Editing a minibinder against an Escherichia coli beta-barrel protein

A phenylalanine on one of the target's strands lay beneath the binder's third and fourth helices, in a broad hydrophobic surface with charged residues at one end. The target was a TonB-dependent receptor-like beta-barrel domain-containing protein from Escherichia coli, possibly just one domain of it, and the binder was a 94-residue minibinder.

Target sequence: MFFDSAQASASGGLNNKKIYTTGRYPSYDITNPAAFLQSGYDINNLFTLNGGVRYQYTENKIDDFIGYAQQRQIAAGKATSADAIHGGSVDYDNFLFNAGLLMHITERQQAWLNFSRGVELPDPGKYYGRGIYGAAVNGHLPLTKSVNVSDSKLEGVKVDSYELGWRFTGNNLRTQIAAYYSISDKSVVANKDLTISVVDDKRRIYGVEGAVDYLIPDTDWSTGVNFNVLKTESKVNGTGRNTM

Starting binder: SYEEEAKELLERMLEIIKKSGGDFSEEEVEELYNLMTEFLKVLGKINPNTKKAVEFIIKFLKSLKGDKDPEAFGIFLSMMTIMFSIGLKVLEEQ

Nothing here was measured: the structures and the effects on binding were all computed, and are at best plausible estimates. Each variant carried one edit to the parent sequence, meaning the best design up to that point.

1. Met83Gln changed a helix 4 methionine that lay against the target's Phe47, Leu101, Leu102, Met103, Trp112 and Leu113. Computed against the parent sequence, the edit was strongly negative for binding. Glutamine hydrogen-bonded to the Leu101 backbone but kept only Phe47 and Leu101 as packing partners. The bond probably could not repay the cost of burying a polar amide and losing hydrophobic contact.

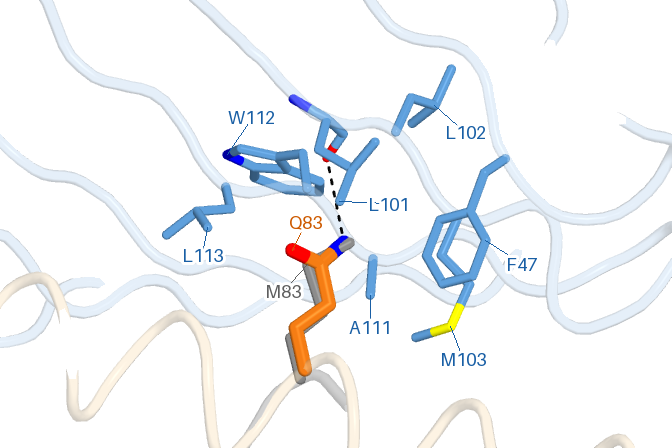
Met83Gln, with the old side chain in gray, the new one in orange, and target residues including Phe47, Leu101 and Met103 in blue. Dashes in these pictures mark polar contacts in a single prediction; a bond that most other predictions lack is treated as absent in the text.

2. Ala72Phe enlarged a helix 4 alanine that rested on the target's Tyr181 and Ile183. The variant showed greatly reduced predicted binding. It could not be placed reliably on the target, so its contacts were unknown, but a ring may not have fitted where a methyl group had.

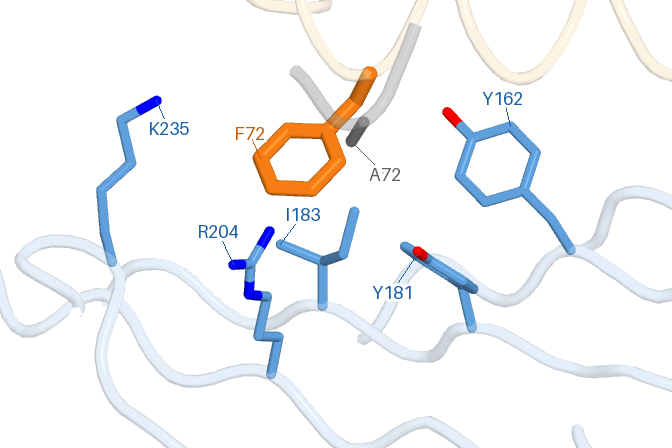
Ala72Phe beside target Tyr162, Tyr181 and Ile183.

3. Phe60Tyr added a hydroxyl to a helix 3 ring that touched the target's Phe97, Ala99 and Phe115, the phenylalanine beneath both helices. In the prediction, this variant seemed to bind far less strongly than the parent sequence. No dependable arrangement of the complex emerged. The hydroxyl may have lacked room or a polar partner on this patch.

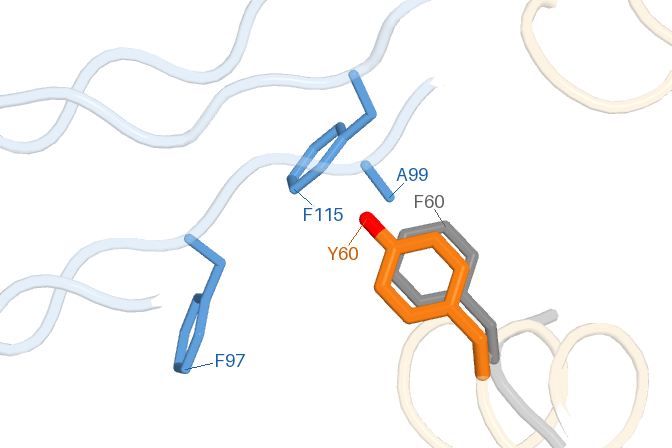
Phe60Tyr with target Phe97, Ala99 and Phe115.

4. Glu71Trp replaced a helix 4 glutamate that formed a salt bridge with the target's Arg204. The computed verdict was a severely impaired binder, whose position on the target was uncertain. Losing the charge pair, adding a bulky ring, or both could have been responsible.

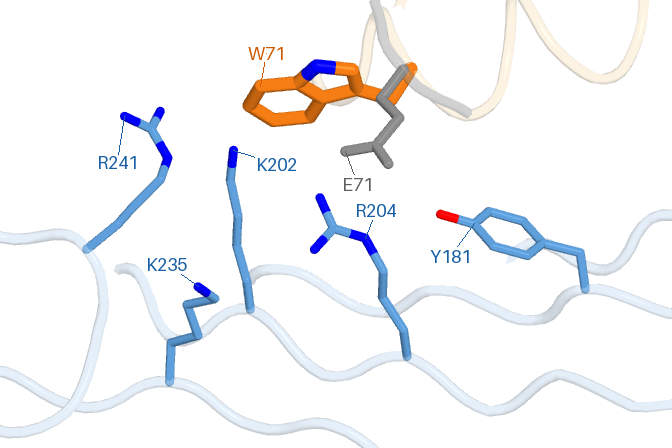
Glu71Trp near target Lys202, Arg204 and Lys235.

5. Phe60Thr put a small, branched residue in place of the ring lying on the target's Phe97, Ala99 and Phe115. Next to the parent sequence, the variant was predicted to bind much worse, and its contacts could not be assigned. Together with the tyrosine result, this suggested that the patch needed a side chain both large and wholly nonpolar.

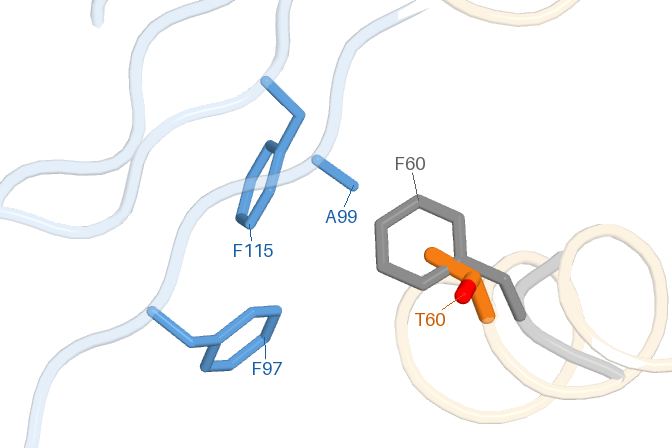
Phe60Thr with target Phe97, Ala99 and Phe115.

6. Ala72Leu gave a longer aliphatic chain to the position facing the target's Tyr181 and Ile183. The variant probably bound far worse, according to the prediction, which found no trustworthy placement. Since leucine fared like phenylalanine, size looked a likelier problem than aromatic character.

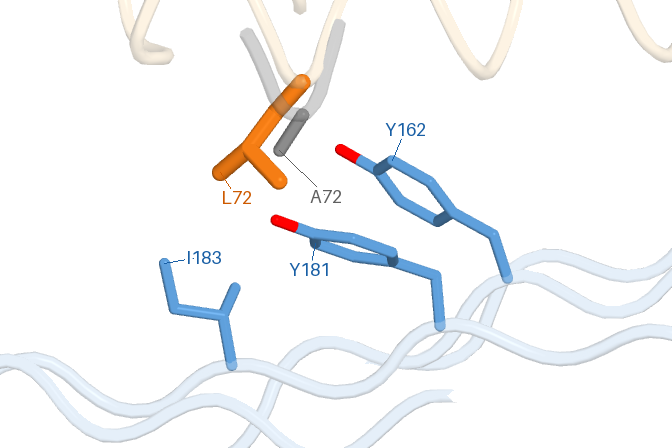
Ala72Leu beside target Tyr162, Tyr181 and Ile183.

7. Phe76His exchanged a helix 4 ring that met the target's Leu113, Phe115 and Tyr162. Relative to the parent sequence, the computed effect on binding was negative. Histidine retained only Tyr162, and the binder's Met79 lost contact with the target's Glu163. A smaller, more polar ring apparently covered these hydrophobic strands less well.

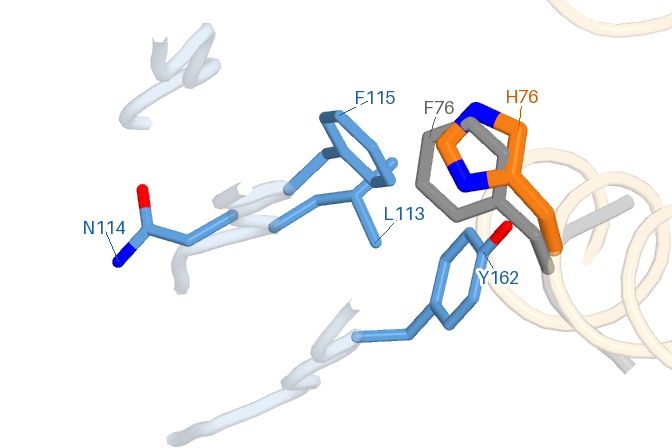
Phe76His among target Leu113, Phe115 and Tyr162.

8. Thr50Lys altered a helix 3 threonine that leaned on the target's Ile43. The variant showed reduced predicted binding. Lysine still touched Ile43 and added a hydrogen bond to its backbone, while the binder's Asp67 came near the like-charged target Asp160. That repulsion, or the cost of restraining a flexible lysine, may have outweighed the new bond.

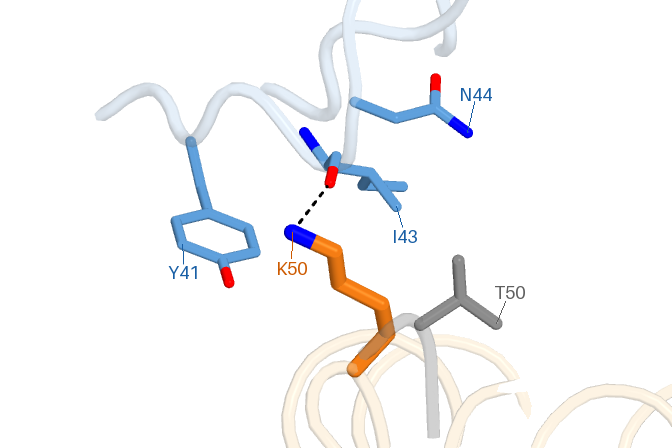
Thr50Lys near target Tyr41, Ile43 and Asn44.

9. Ala72Tyr placed a hydroxyl-bearing ring where alanine met the target's Tyr181 and Ile183. As modelled, the variant seemed to bind much less strongly than the parent sequence. Its fit to the target was unresolved, and the polar tip presumably did nothing to relieve the crowding.

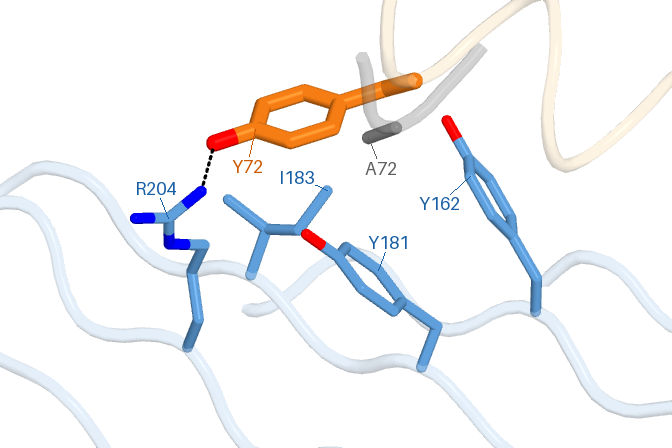
Ala72Tyr with target Tyr162, Tyr181, Ile183 and Arg204.

10. Met80Phe replaced a helix 4 methionine in contact with the target's Leu113. The predicted verdict was a greatly impaired binder. Phenylalanine still touched Leu113, and the binder's Lys68 even moved away from the like-charged target Arg117, so the contacts did not explain the loss.

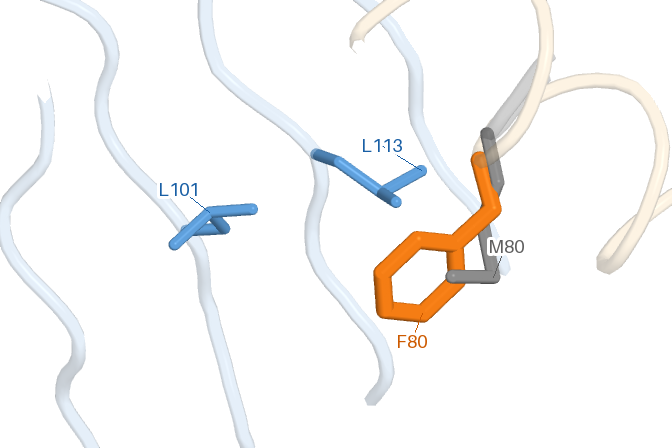
Met80Phe beside target Leu101 and Leu113.

11. Ile86Thr made a helix 4 residue lying on the target's Met103 smaller and more polar. Next to the parent sequence, the variant was predicted to bind better, and the edit was carried forward. Threonine kept the Met103 contact, and the binder's Met83 gained the target's Ala111 and Leu164, although binder Asp67 approached target Asp160. The smaller side chain may have let the helix settle more snugly.

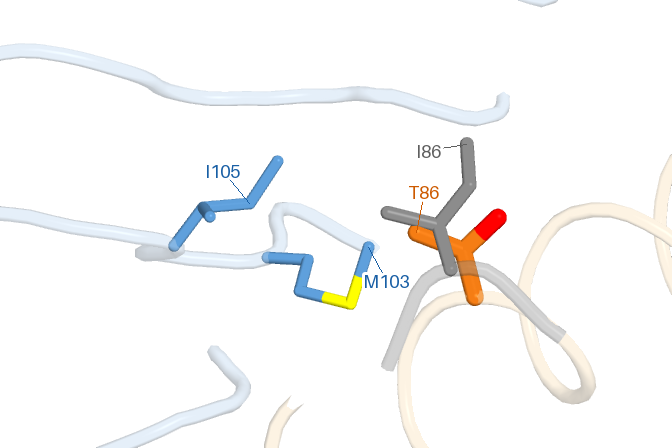
Ile86Thr with target Met103 and Ile105.

12. Gly87Ala added a methyl group to a helix 4 glycine that only grazed the target's Leu46 and Met103. By prediction, the variant probably bound far worse than the new parent sequence. Alanine reached the target's Phe47, but the binder's Met83 lost target Leu164. Even a methyl may have propped the helix away from the strands.

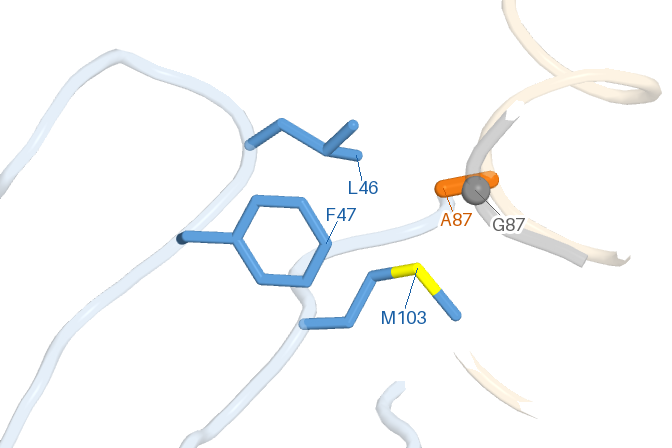
Gly87Ala near target Leu46, Phe47 and Met103.

13. Ala72Trp introduced the largest side chain at an alanine that by now touched the target's Tyr162 as well as Tyr181 and Ile183. Computed against the parent sequence, it was strongly negative for binding. No reliable complex was obtained, again consistent with a space too tight for large residues.

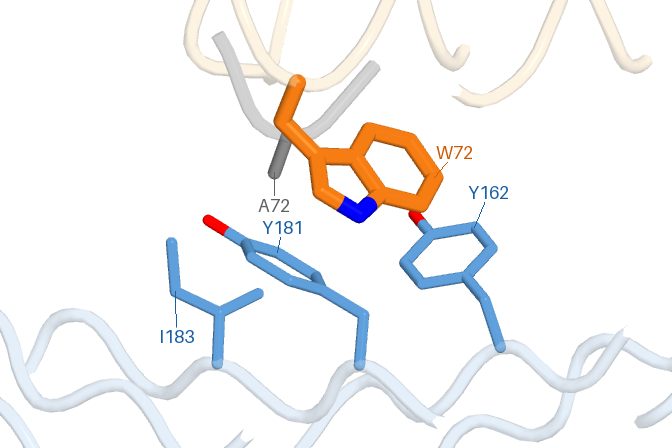
Ala72Trp beside target Tyr162, Tyr181 and Ile183.

14. Met83Phe replaced the methionine surrounded by the target's Phe47, Leu101, Leu102, Met103, Ala111, Trp112 and Leu164. The variant showed improved predicted binding and became the parent sequence. The ring traded Leu102 for Leu113 and kept the other partners. Binder Ile57 gained target Leu101, while binder Met79 and Phe84 lost target Leu113 and Phe47, respectively. A broad, rigid ring likely filled this hydrophobic area better than a flexible chain.

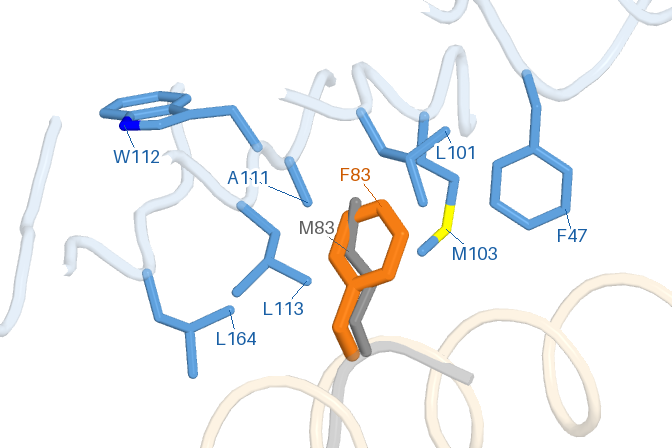
Met83Phe among target residues including Phe47, Leu101, Trp112 and Leu113.

15. Lys41Arg changed a helix 2 lysine with no lasting contact to the target. In the prediction, the variant seemed to bind about as strongly as the parent sequence, and it was not kept. Arginine also found no consistent partner, which probably explained the indifference.

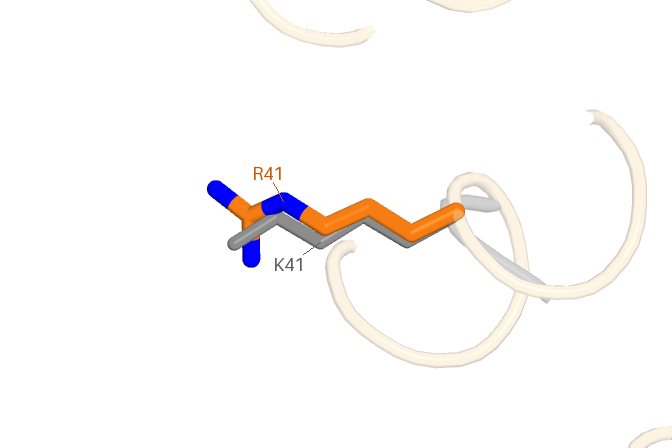
Lys41Arg, with no target residue near enough to be drawn.

16. Leu64Gln put an amide in place of a helix 3 leucine touching the target's Phe115. The computed verdict was a roughly equivalent binder, so the parent sequence stayed. Glutamine still met Phe115, although binder Glu71 lost a salt bridge to target Lys235 and binder Ala72 lost target Tyr162. This position may have been exposed enough to tolerate a polar tip.

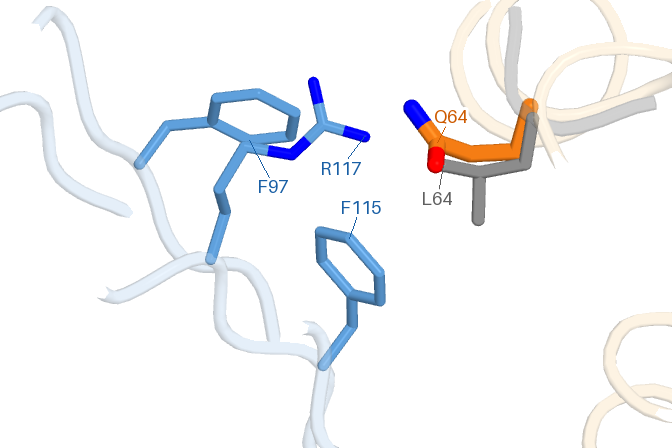
Leu64Gln with target Phe97, Phe115 and Arg117.

17. Phe83Leu swapped the ring lying among the target's Phe47, Leu101, Met103, Ala111, Trp112, Leu113 and Leu164 for a shorter, branched chain. Next to the parent sequence, the variant was expected to bind much worse. Leucine kept all but Trp112. Binder Lys68, Met79 and Phe84 gained contacts, but Met79 lost target Tyr180, and binder Glu71 lost its bridge to target Lys235. Hydrophobicity alone appeared insufficient without the ring's reach and shape.

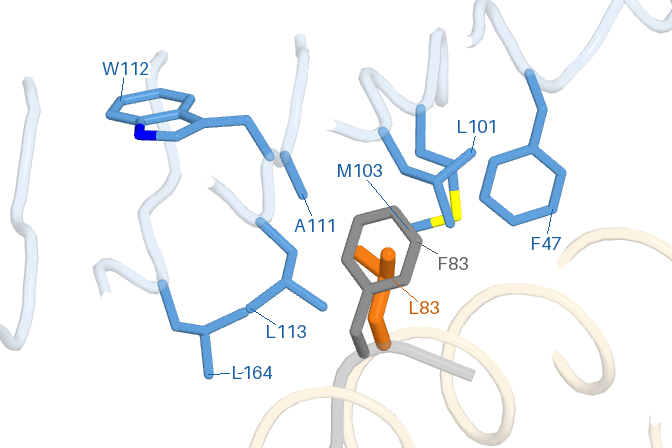
Phe83Leu among target residues including Phe47, Met103, Trp112 and Leu164.

18. Asp67Glu lengthened a loop aspartate that formed a salt bridge with the target's Arg117 while sitting near its Asp160. By prediction, the variant probably bound about as well as the parent sequence, which was retained. Glutamate preserved the bridge and avoided Asp160, suggesting that this repulsion had cost little.

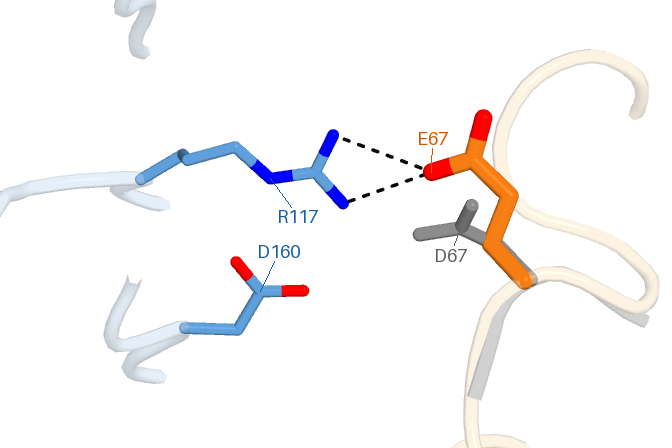
Asp67Glu with target Arg117 and Asp160.

The best design overall was Ile86Thr+Met83Phe. It was predicted to bind far better than the starting binder, with a confidently modelled interface.

Final binder: SYEEEAKELLERMLEIIKKSGGDFSEEEVEELYNLMTEFLKVLGKINPNTKKAVEFIIKFLKSLKGDKDPEAFGIFLSMMTIFFSTGLKVLEEQ

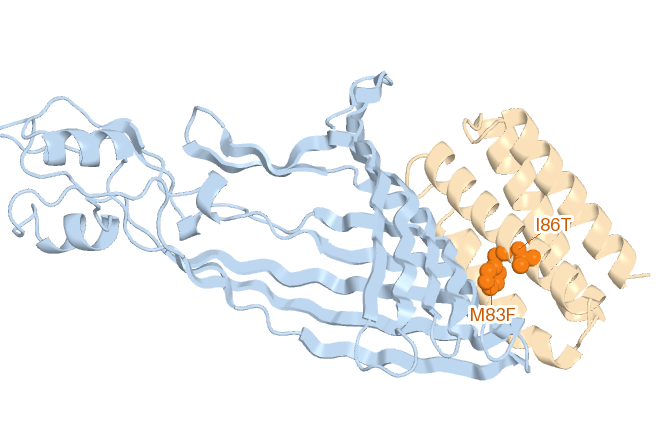
The final complex, with the target in pale blue, the binder in pale orange, and the side chains from Ile86Thr+Met83Phe as orange spheres.

The predictions favored a close hydrophobic fit of helices 3 and 4 against the target's strands. On the binder, phenylalanine was the best residue tried at position 83, facing the target's patch around Phe47, Leu101 and Trp112, and at positions 60 and 76, beside the target's Phe115. More polar replacements lowered predicted binding at each. Rings were not favored everywhere, however, as methionine did much better at position 80.

Small side chains mattered too: the predictions preferred the binder's Ala72, Gly87 and Thr86 to every larger residue compared with them. At the charged end of the site, they favored keeping Glu71 opposite the target's Arg204 and Lys235, and accepted either acidic residue opposite its Arg117. Binder position 64 tolerated glutamine. The changes to avoid were added bulk at 72 or 87, lysine at 50, and any trade of the core's hydrophobic packing for a lone hydrogen bond.